The target is a STAS/SEC14 domain-containing protein from Sphingomonas, possibly a single domain of it, with the sequence: MIAPTYFIEPDAANEFLRLTLTGDWDVAISQRFAADVARTLREMIGQGARPGHLRTLIDMRRKSLLPQNAAAEFAKMVRPDSPSKRIAMLVSGAIHRLQARRMSGERHQVFGSEEAAMAWLMDPSAPPRVFDMAAASAG

The starting design is a 67-residue minibinder with the sequence: PSPRHRRDADGRPYIYYDAAEETEEDEREAEEAAREVAALLKSGTYEGYIVRFILYILYILNFHFFN

This is the structural model for those sequences.
Amino acid sequence: MIAPTYFIEPDAANEFLRLTLTGDWDVAISQRFAADVARTLREMIGQGARPGHLRTLIDMRRKSLLPQNAAAEFAKMVRPDSPSKRIAMLVSGAIHRLQARRMSGERHQVFGSEEAAMAWLMDPSAPPRVFDMAAASAG
Amino acid sequence: PSPRHRRDADGRPYIYYDAAEETEEDEREAEEAAREVAALLKSGTYEGYIVRFILYILYILNFHFFN
Repeated sequence: MIAPTYFIEPDAANEFLRLTLTGDWDVAISQRFAADVARTLREMIGQGARPGHLRTLIDMRRKSLLPQNAAAEFAKMVRPDSPSKRIAMLVSGAIHRLQARRMSGERHQVFGSEEAAMAWLMDPSAPPRVFDMAAASAG
Repeated sequence: PSPRHRRDADGRPYIYYDAAEETEEDEREAEEAAREVAALLKSGTYEGYIVRFILYILYILNFHFFN
């Protein structure tokens, strides 16, 4: 078992968020991470970042899968739609790349190299997600 | 203030968490995080939508692929 770690590195001026996840995660660490991300997003929006315009890199190359029964618990609570301009998921291992191909969508993609992920994330032609500003950015 | 909040050499803020360095205060913070996430998932705010999607990426799609 590898102890879980995470980094959350905001860059509000460039509307970019880097998330780096390592180790063997459970529900408790996932909730702690999610709370920290939410707080970081609040701060980024307060600094001028626009909700539907964020680009996010999620580096999961060194993260283990969640145990199956814990994942089922979260299935009841989560929607699949991306609220961001682009989200790149950086993975390693054939299982993750094969399975994550089914996760590809207009606003989220899976990559095996950081260079490819960043190139896709920074594509200037990517349209922002139209998002209801009354609920998200009221400040 | 959380001990996870740090600054790089240029003064830019970031968060770092390492479970191997967890303290007694971290257990209380974990309980608070669980309550905060539960509230966020019900809130309809942008932060709530982001949390829903991140949890989806981390757990539901991985679980789905193992059925």

The site has two main parts. The binder's second strand pairs with the target's backbone from Pro4 to Ile8, while its second helix lies along a largely hydrophobic surface that includes the target's Phe33, Val37, Leu41, Pro83 and Met89. The binder's first helix meets the target's Arg32, Arg39 and Arg42 with acidic side chains. All structures are computer models, and every effect on binding is predicted from them rather than measured. Each candidate mutates the baseline, the best design so far, which is initially the starting design.

The first candidate changes Phe65 to Lys and Phe66 to Leu, and predicted binding is about the same. At the end of the second helix, Phe65 only grazes the target's Gln99, while Phe66 rests on its Leu65. Both replacements make only glancing contacts, suggesting that these rings contribute little. The baseline stays.

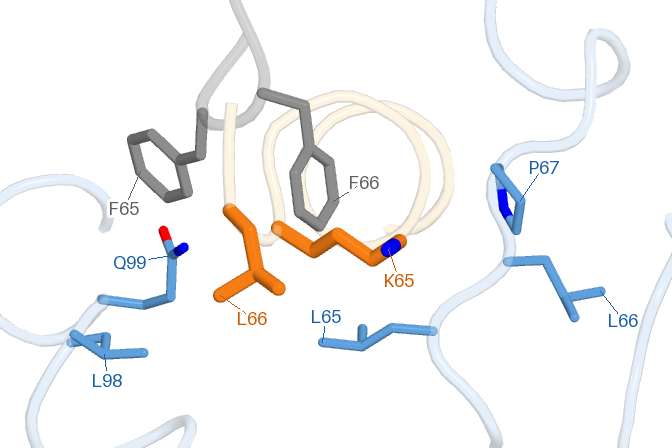
Phe65 to Lys and Phe66 to Leu near the target's Leu65, Leu98 and Gln99, with old side chains in gray, new ones in orange and target residues in blue. Dashes in these pictures mark polar contacts in a single prediction; some don't hold up in repeat predictions, and the text doesn't count them.

With Leu61 to Val and Phe66 to Trp, predicted binding is weaker. The shorter side chain at 61 exchanges the target's Met103 for Lys63, and Trp66 finds no steady partner. The binder shifts, and its Phe53 loses the target's His108, so the cost may extend beyond the mutated positions.

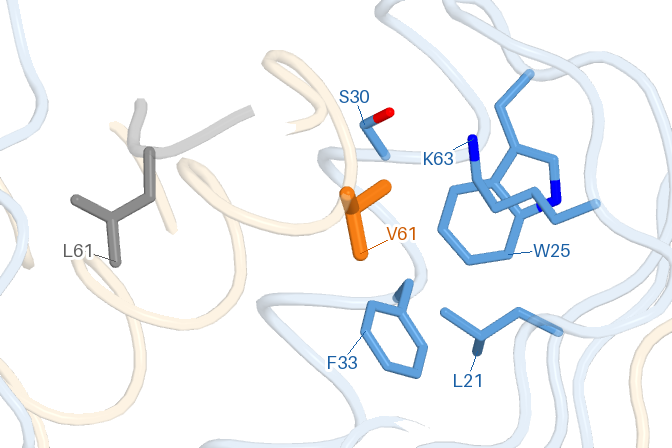
Leu61 to Val, with the target's Trp25, Phe33 and Lys63.

Changing Val51 to Ile and Phe65 to Leu makes predicted binding much weaker. Ile51 adds the target's Val37 to an existing contact with Ala34, and Leu65 settles against the target's Leu65, Ile95 and Gln99. The binder's Leu58 and Asn62 each lose a partner, but the contacts do not readily explain so large a decline.

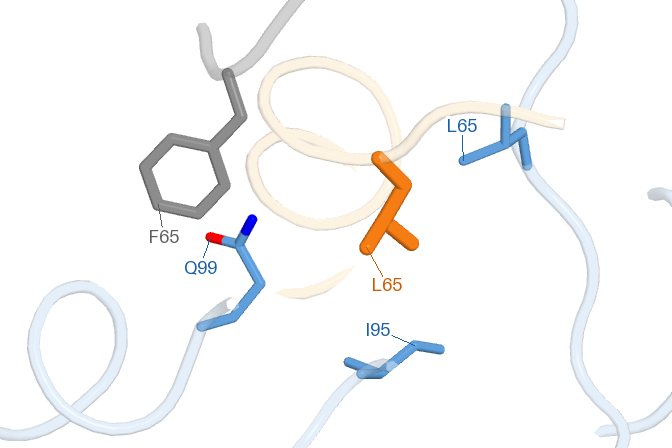
Phe65 to Leu, with the target's Leu65, Ile95 and Gln99.

Asp18 to Gln together with Leu61 to Ile gives much weaker predicted binding. Gln18 lets go of the target's Thr5, and Ile61 moves from its Met103 to Leu21, Ile58 and Met60. As the pose shifts, the binder's Ile15 loses its backbone hydrogen bond to the target's Ile8. Disturbed strand pairing is a plausible cause, though either mutation could be responsible.

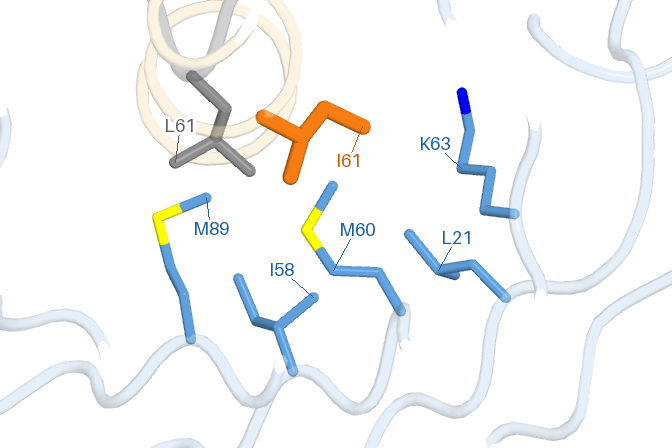
Leu61 to Ile, with the target's Leu21, Ile58 and Met60.

The next candidate changes Tyr49 to Phe and Leu61 to Phe, leaving predicted binding essentially level. Phe49 keeps the target's Phe131 and adds Pro83, while Phe61 reaches beyond its Met103 to Met89 and Gln99. Lost packing at the binder's Leu41, Leu58 and Tyr59 may offset these gains, and neither mutation is kept.

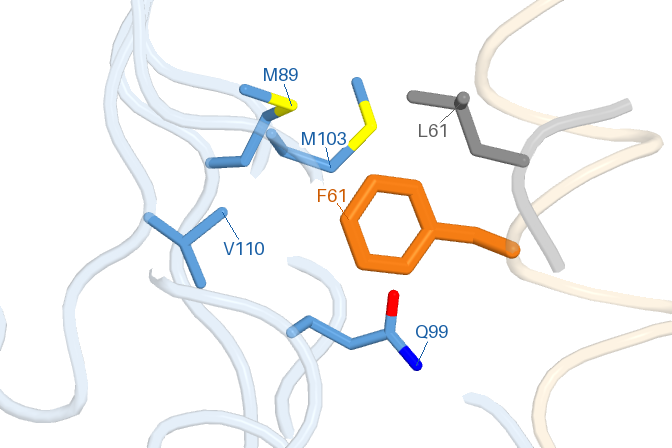
Leu61 to Phe, with the target's Met89, Gln99 and Met103.

Predicted binding is much weaker for Val37 to Pro with Tyr46 to Gln. In the baseline, Val37 lies against the target's Gln31, Ala34 and Ala35, and Tyr46 against its Ile45, Pro51, Pro83 and Phe131. The candidate cannot be placed reliably on the target. Proline may disrupt the first helix, and glutamine lacks the ring's broad packing surface.

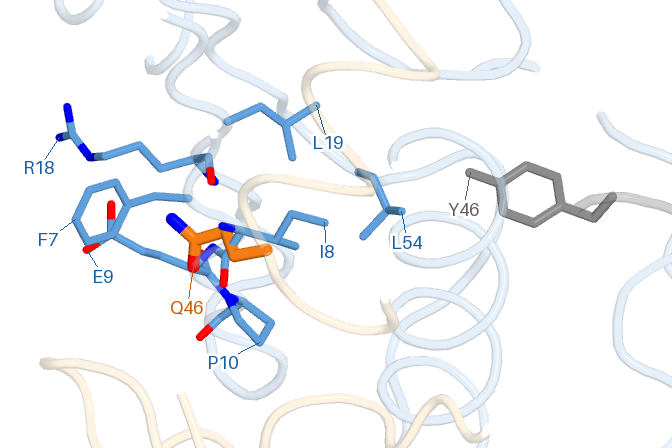
Tyr46 to Gln, overlaid on the earlier pose, with the target's Phe7, Leu19 and Leu54.

When Ile15 goes to Phe and Glu29 to Asp, predicted binding weakens. Phe15 preserves the backbone bond to the target's Ile8 and adds packing on Tyr6. Asp29, one carbon shorter than glutamate, loses the salt bridge to the target's Arg32. That loss is the likelier cause, although the pair does not isolate it.

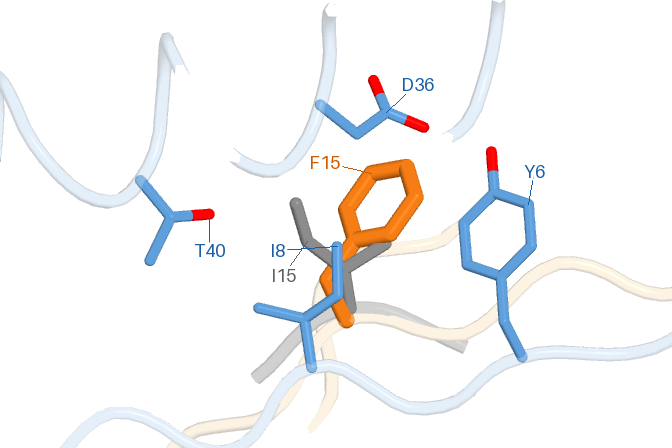
Ile15 to Phe, with the target's Tyr6, Ile8 and Asp36.

Ile50 to Phe combined with Leu61 to Phe yields stronger predicted binding. Ile50 touches the target's Leu41 and Pro83; the ring keeps both and extends to Leu17, Val37 and Thr56, apparently filling a hydrophobic pocket. Phe61 trades the target's Met103 for Met60, Leu65, Val91, Ile95 and Gln99. Since Phe61 brought no gain alongside Phe49, position 50 is the more probable source, though it is not tested alone. Both mutations enter the baseline.

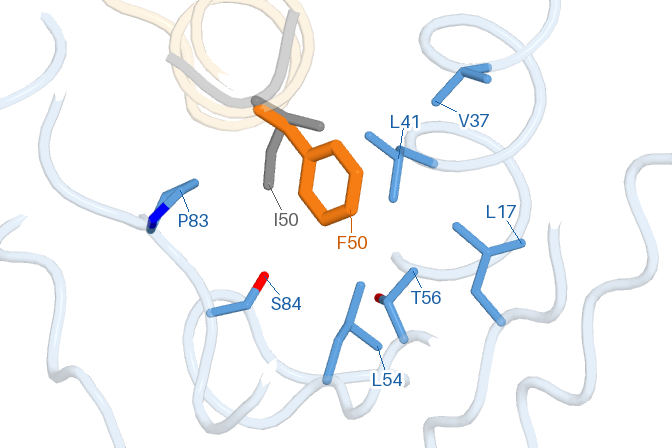
Ile50 to Phe, with the target's Leu17, Val37, Leu41, Thr56 and Pro83.

Against this new baseline, Tyr46 to Glu and Phe53 to Lys give weaker predicted binding. Glu46 retains only the target's Pro51, giving up a hydrogen bond to Ser84 and packing on Pro83, Phe131 and their neighbours. Lys53 hydrogen-bonds to the target's His108 but leaves Pro80 and Pro83. Charged side chains seem poor substitutes for rings against these prolines.

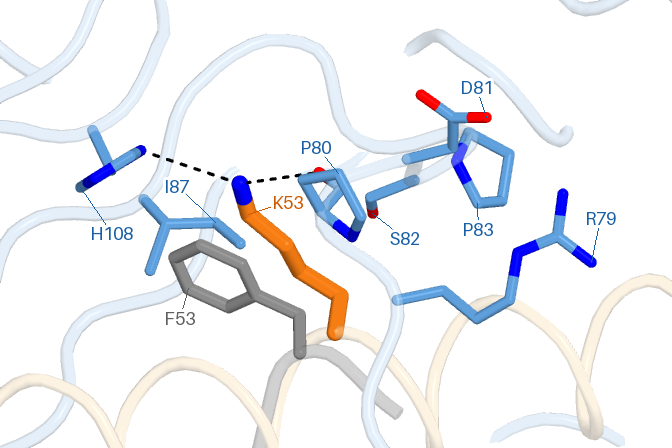
Phe53 to Lys, with the target's Pro80, Pro83, Ile87 and His108.

Tyr14 to Phe with Ile60 to Ala makes no appreciable difference to predicted binding. Phe14 lies on the target's Phe7 and Glu9 just as tyrosine does, and Ala60 still touches its Met103. Neither the hydroxyl nor the larger aliphatic side chain appears necessary, and the baseline stands.

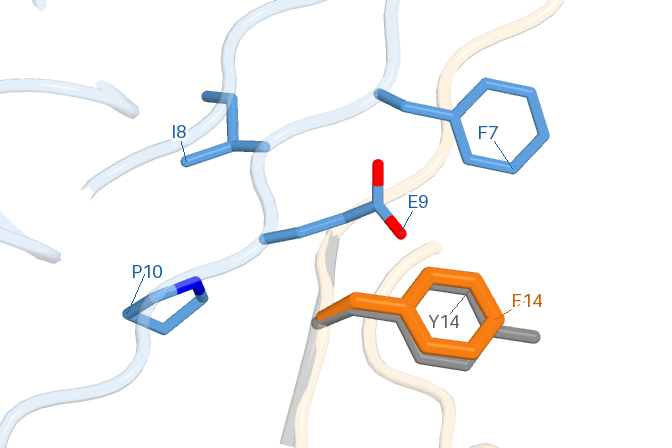
Tyr14 to Phe, with the target's Phe7 and Glu9.

For Ala19 to Phe paired with Phe53 to Lys, predicted binding is much weaker. Phe19, just past the strand, keeps its backbone bond to the target's Pro4 and adds Tyr6, Ile29 and Arg32. Lys53 bonds to the backbone of the target's Pro80 but abandons Ile87 and His108. Elsewhere, the binder's Arg4 loses its salt bridge to the target's Asp36. Both Lys53 candidates decline, which suggests that the ring matters, though crowding at 19 may contribute.

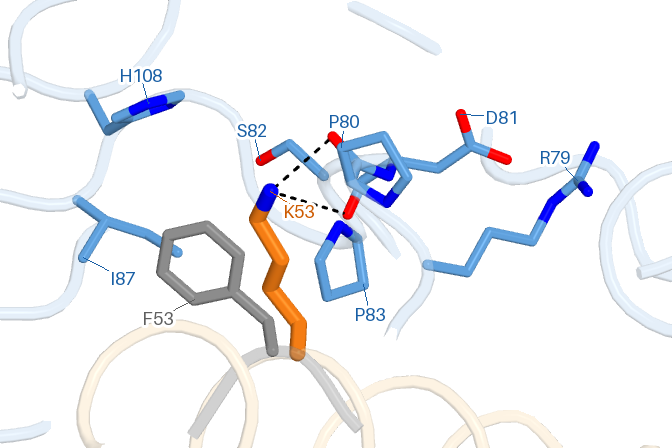
Phe53 to Lys, with the target's Pro80, Asp81, Ser82 and Pro83.

Two mutations in the first helix, Ala34 to Gln and Leu40 to Phe, leave predicted binding about where it was. Gln34 turns a glancing touch on the target's Gln31 into packing, and Phe40 adds its Arg42 to Ala38. Extra contact with these polar side chains appears to offer little, and neither change is retained.

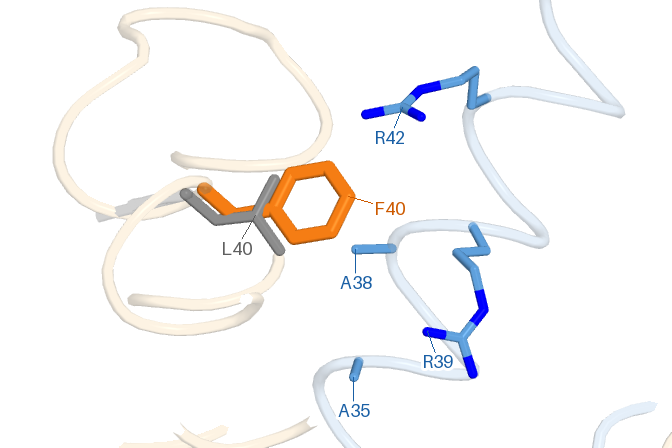
Leu40 to Phe, with the target's Ala38 and Arg42.

Predicted binding is similarly unchanged by His5 to Arg and Ile60 to Met. His5, in the opening loop, has no steady partner, whereas arginine forms a salt bridge with the target's Glu43. Met60 keeps the contact with its Met103. The new charge pair may gain little over interacting with water, and the baseline stays.

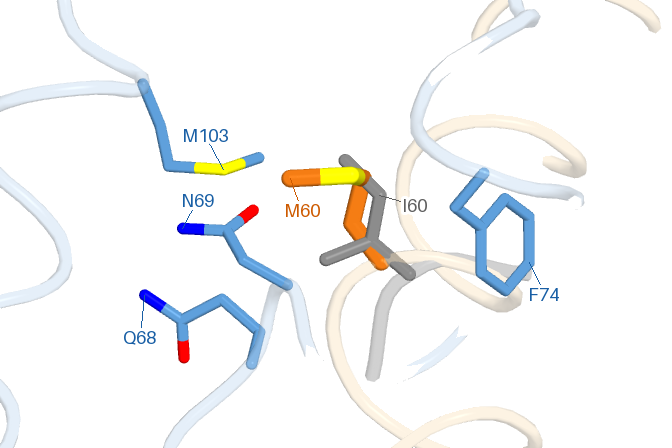
Ile60 to Met, with the target's Phe74 and Met103.

Mutating Tyr17 to Ser and Leu58 to Met leaves predicted binding much weaker. Ser17 still touches the target's Tyr6, but loses the backbone bond to it and the ring's packing on Ile29 and Arg32. Neighbouring binder residues Asp18 and Ala19 also lose packing. Met58 keeps the target's Trp25 while exchanging Ser30 and Phe33 for Leu21. The pattern suggests a loosened strand, although Met58 may share the cost.

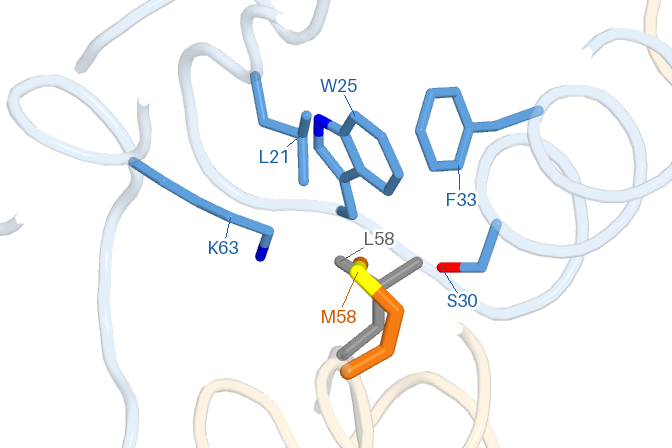
Leu58 to Met, with the target's Leu21, Trp25, Ser30 and Phe33.

Ala19 to Asn with Tyr56 to Phe produces much weaker predicted binding. Asn19 stays against the target's Pro4 but loses the backbone hydrogen bond, and the pose shifts. Phe56 keeps tyrosine's contacts with the target's Arg79 and Pro80. Suspicion therefore falls on position 19, where both larger replacements accompany large declines.

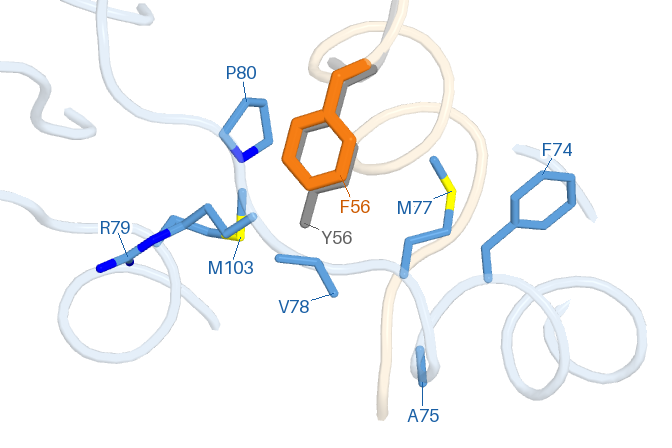
Tyr56 to Phe, with the target's Arg79 and Pro80.

With Tyr16 to His and Gly44 to Ala, predicted binding holds roughly steady. The smaller ring still packs on the target's Phe7, and the loop at 44 loses only a faint contact with its Ala136. Both positions appear tolerant of these changes, which are not carried forward.

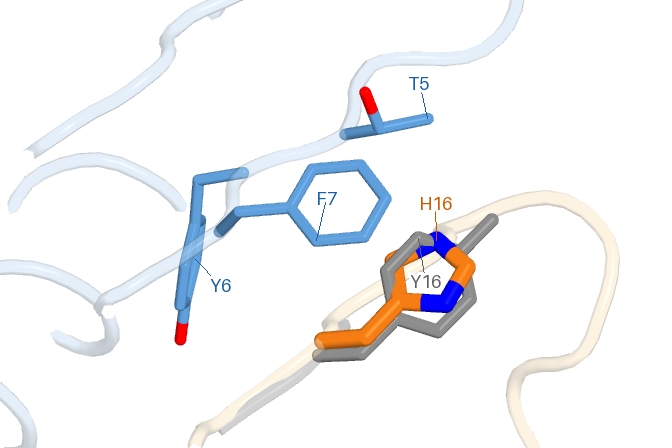
Tyr16 to His, with the target's Thr5, Tyr6 and Phe7.

His5 to Trp alongside Asp18 to Asn makes predicted binding stronger. Where histidine has no stable contact, the large indole rests on the target's Pro10, Thr40 and Glu43. Asn18 sheds a negative charge while staying on the target's Thr5, which the binder's Tyr16 now also touches. Tryptophan may give the loop a foothold that arginine did not, but the two contributions cannot be separated. Both mutations join the baseline.

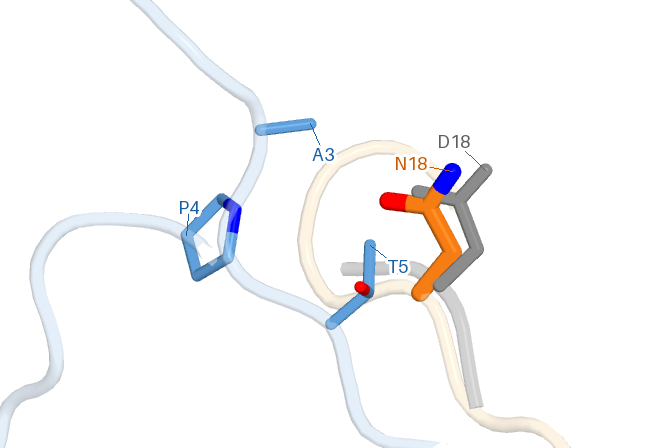
Asp18 to Asn, with the target's Ala3, Pro4 and Thr5.

Changing Phe50 to Leu and Phe63 to Asn weakens predicted binding. Leu50 keeps the target's Leu41 and Pro83 but no longer reaches Leu17, Val37 or Thr56, resembling the original isoleucine. Position 63 has no steady target contact with either residue, so the decline most plausibly reflects an underfilled pocket at 50. The baseline is retained.

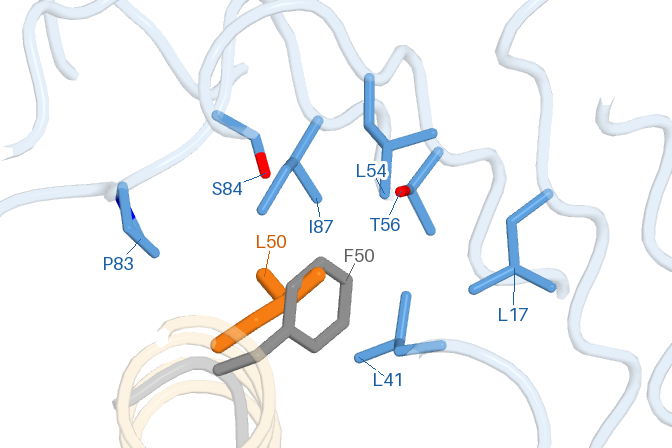
Phe50 to Leu, with the target's Leu17, Leu41, Thr56 and Pro83.

The best design overall carries His5 to Trp, Asp18 to Asn, Ile50 to Phe and Leu61 to Phe. Its interface is modelled with confidence, and its predicted binding is much stronger than that of the starting design. Its sequence is: PSPRWRRDADGRPYIYYNAAEETEEDEREAEEAAREVAALLKSGTYEGYFVRFILYILYIFNFHFFN

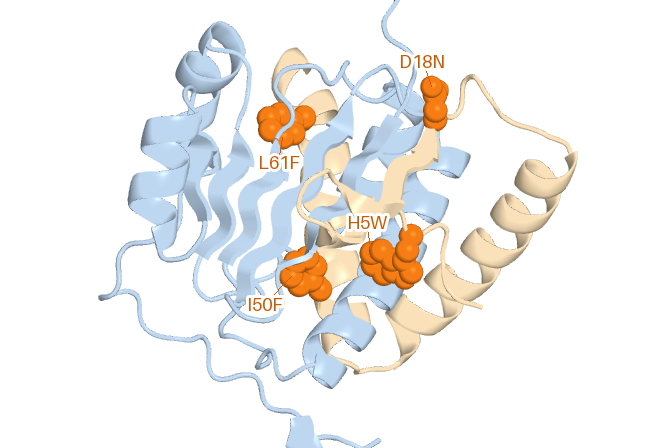
The final complex, with the target in pale blue, the binder in pale orange and the side chains that differ from the start as orange spheres.

For this target, the predictions favor a paired strand and a helix rich in aromatic residues, though every mutation was assessed with a partner. On the helix, the best-supported choice is Phe50, which reaches the target's Leu17, Val37 and Thr56. The binder's Tyr46 and Phe53 supply rings around the target's Pro83, and Phe61 suits the hydrophobic patch near its Met60, Val91 and Met103. Along the strand, the favored binder keeps backbone hydrogen bonds at 15, 17 and 19, with tyrosine at 17, aspartate or asparagine at 18 and a small alanine at 19. A large ring at 5 and a glutamate at 29, long enough to reach the target's Arg32, complete the pattern.

The predictions disfavor charged or polar replacements for the rings at 46 and 53, proline within the first helix, valine or isoleucine at 61, and changes that loosen the strand. Isoleucine at 51 and methionine at 58 also warrant caution. Binder positions 14, 16, 34, 40, 44 and 60 appear more permissive, and added contacts alone do not guarantee stronger predicted binding.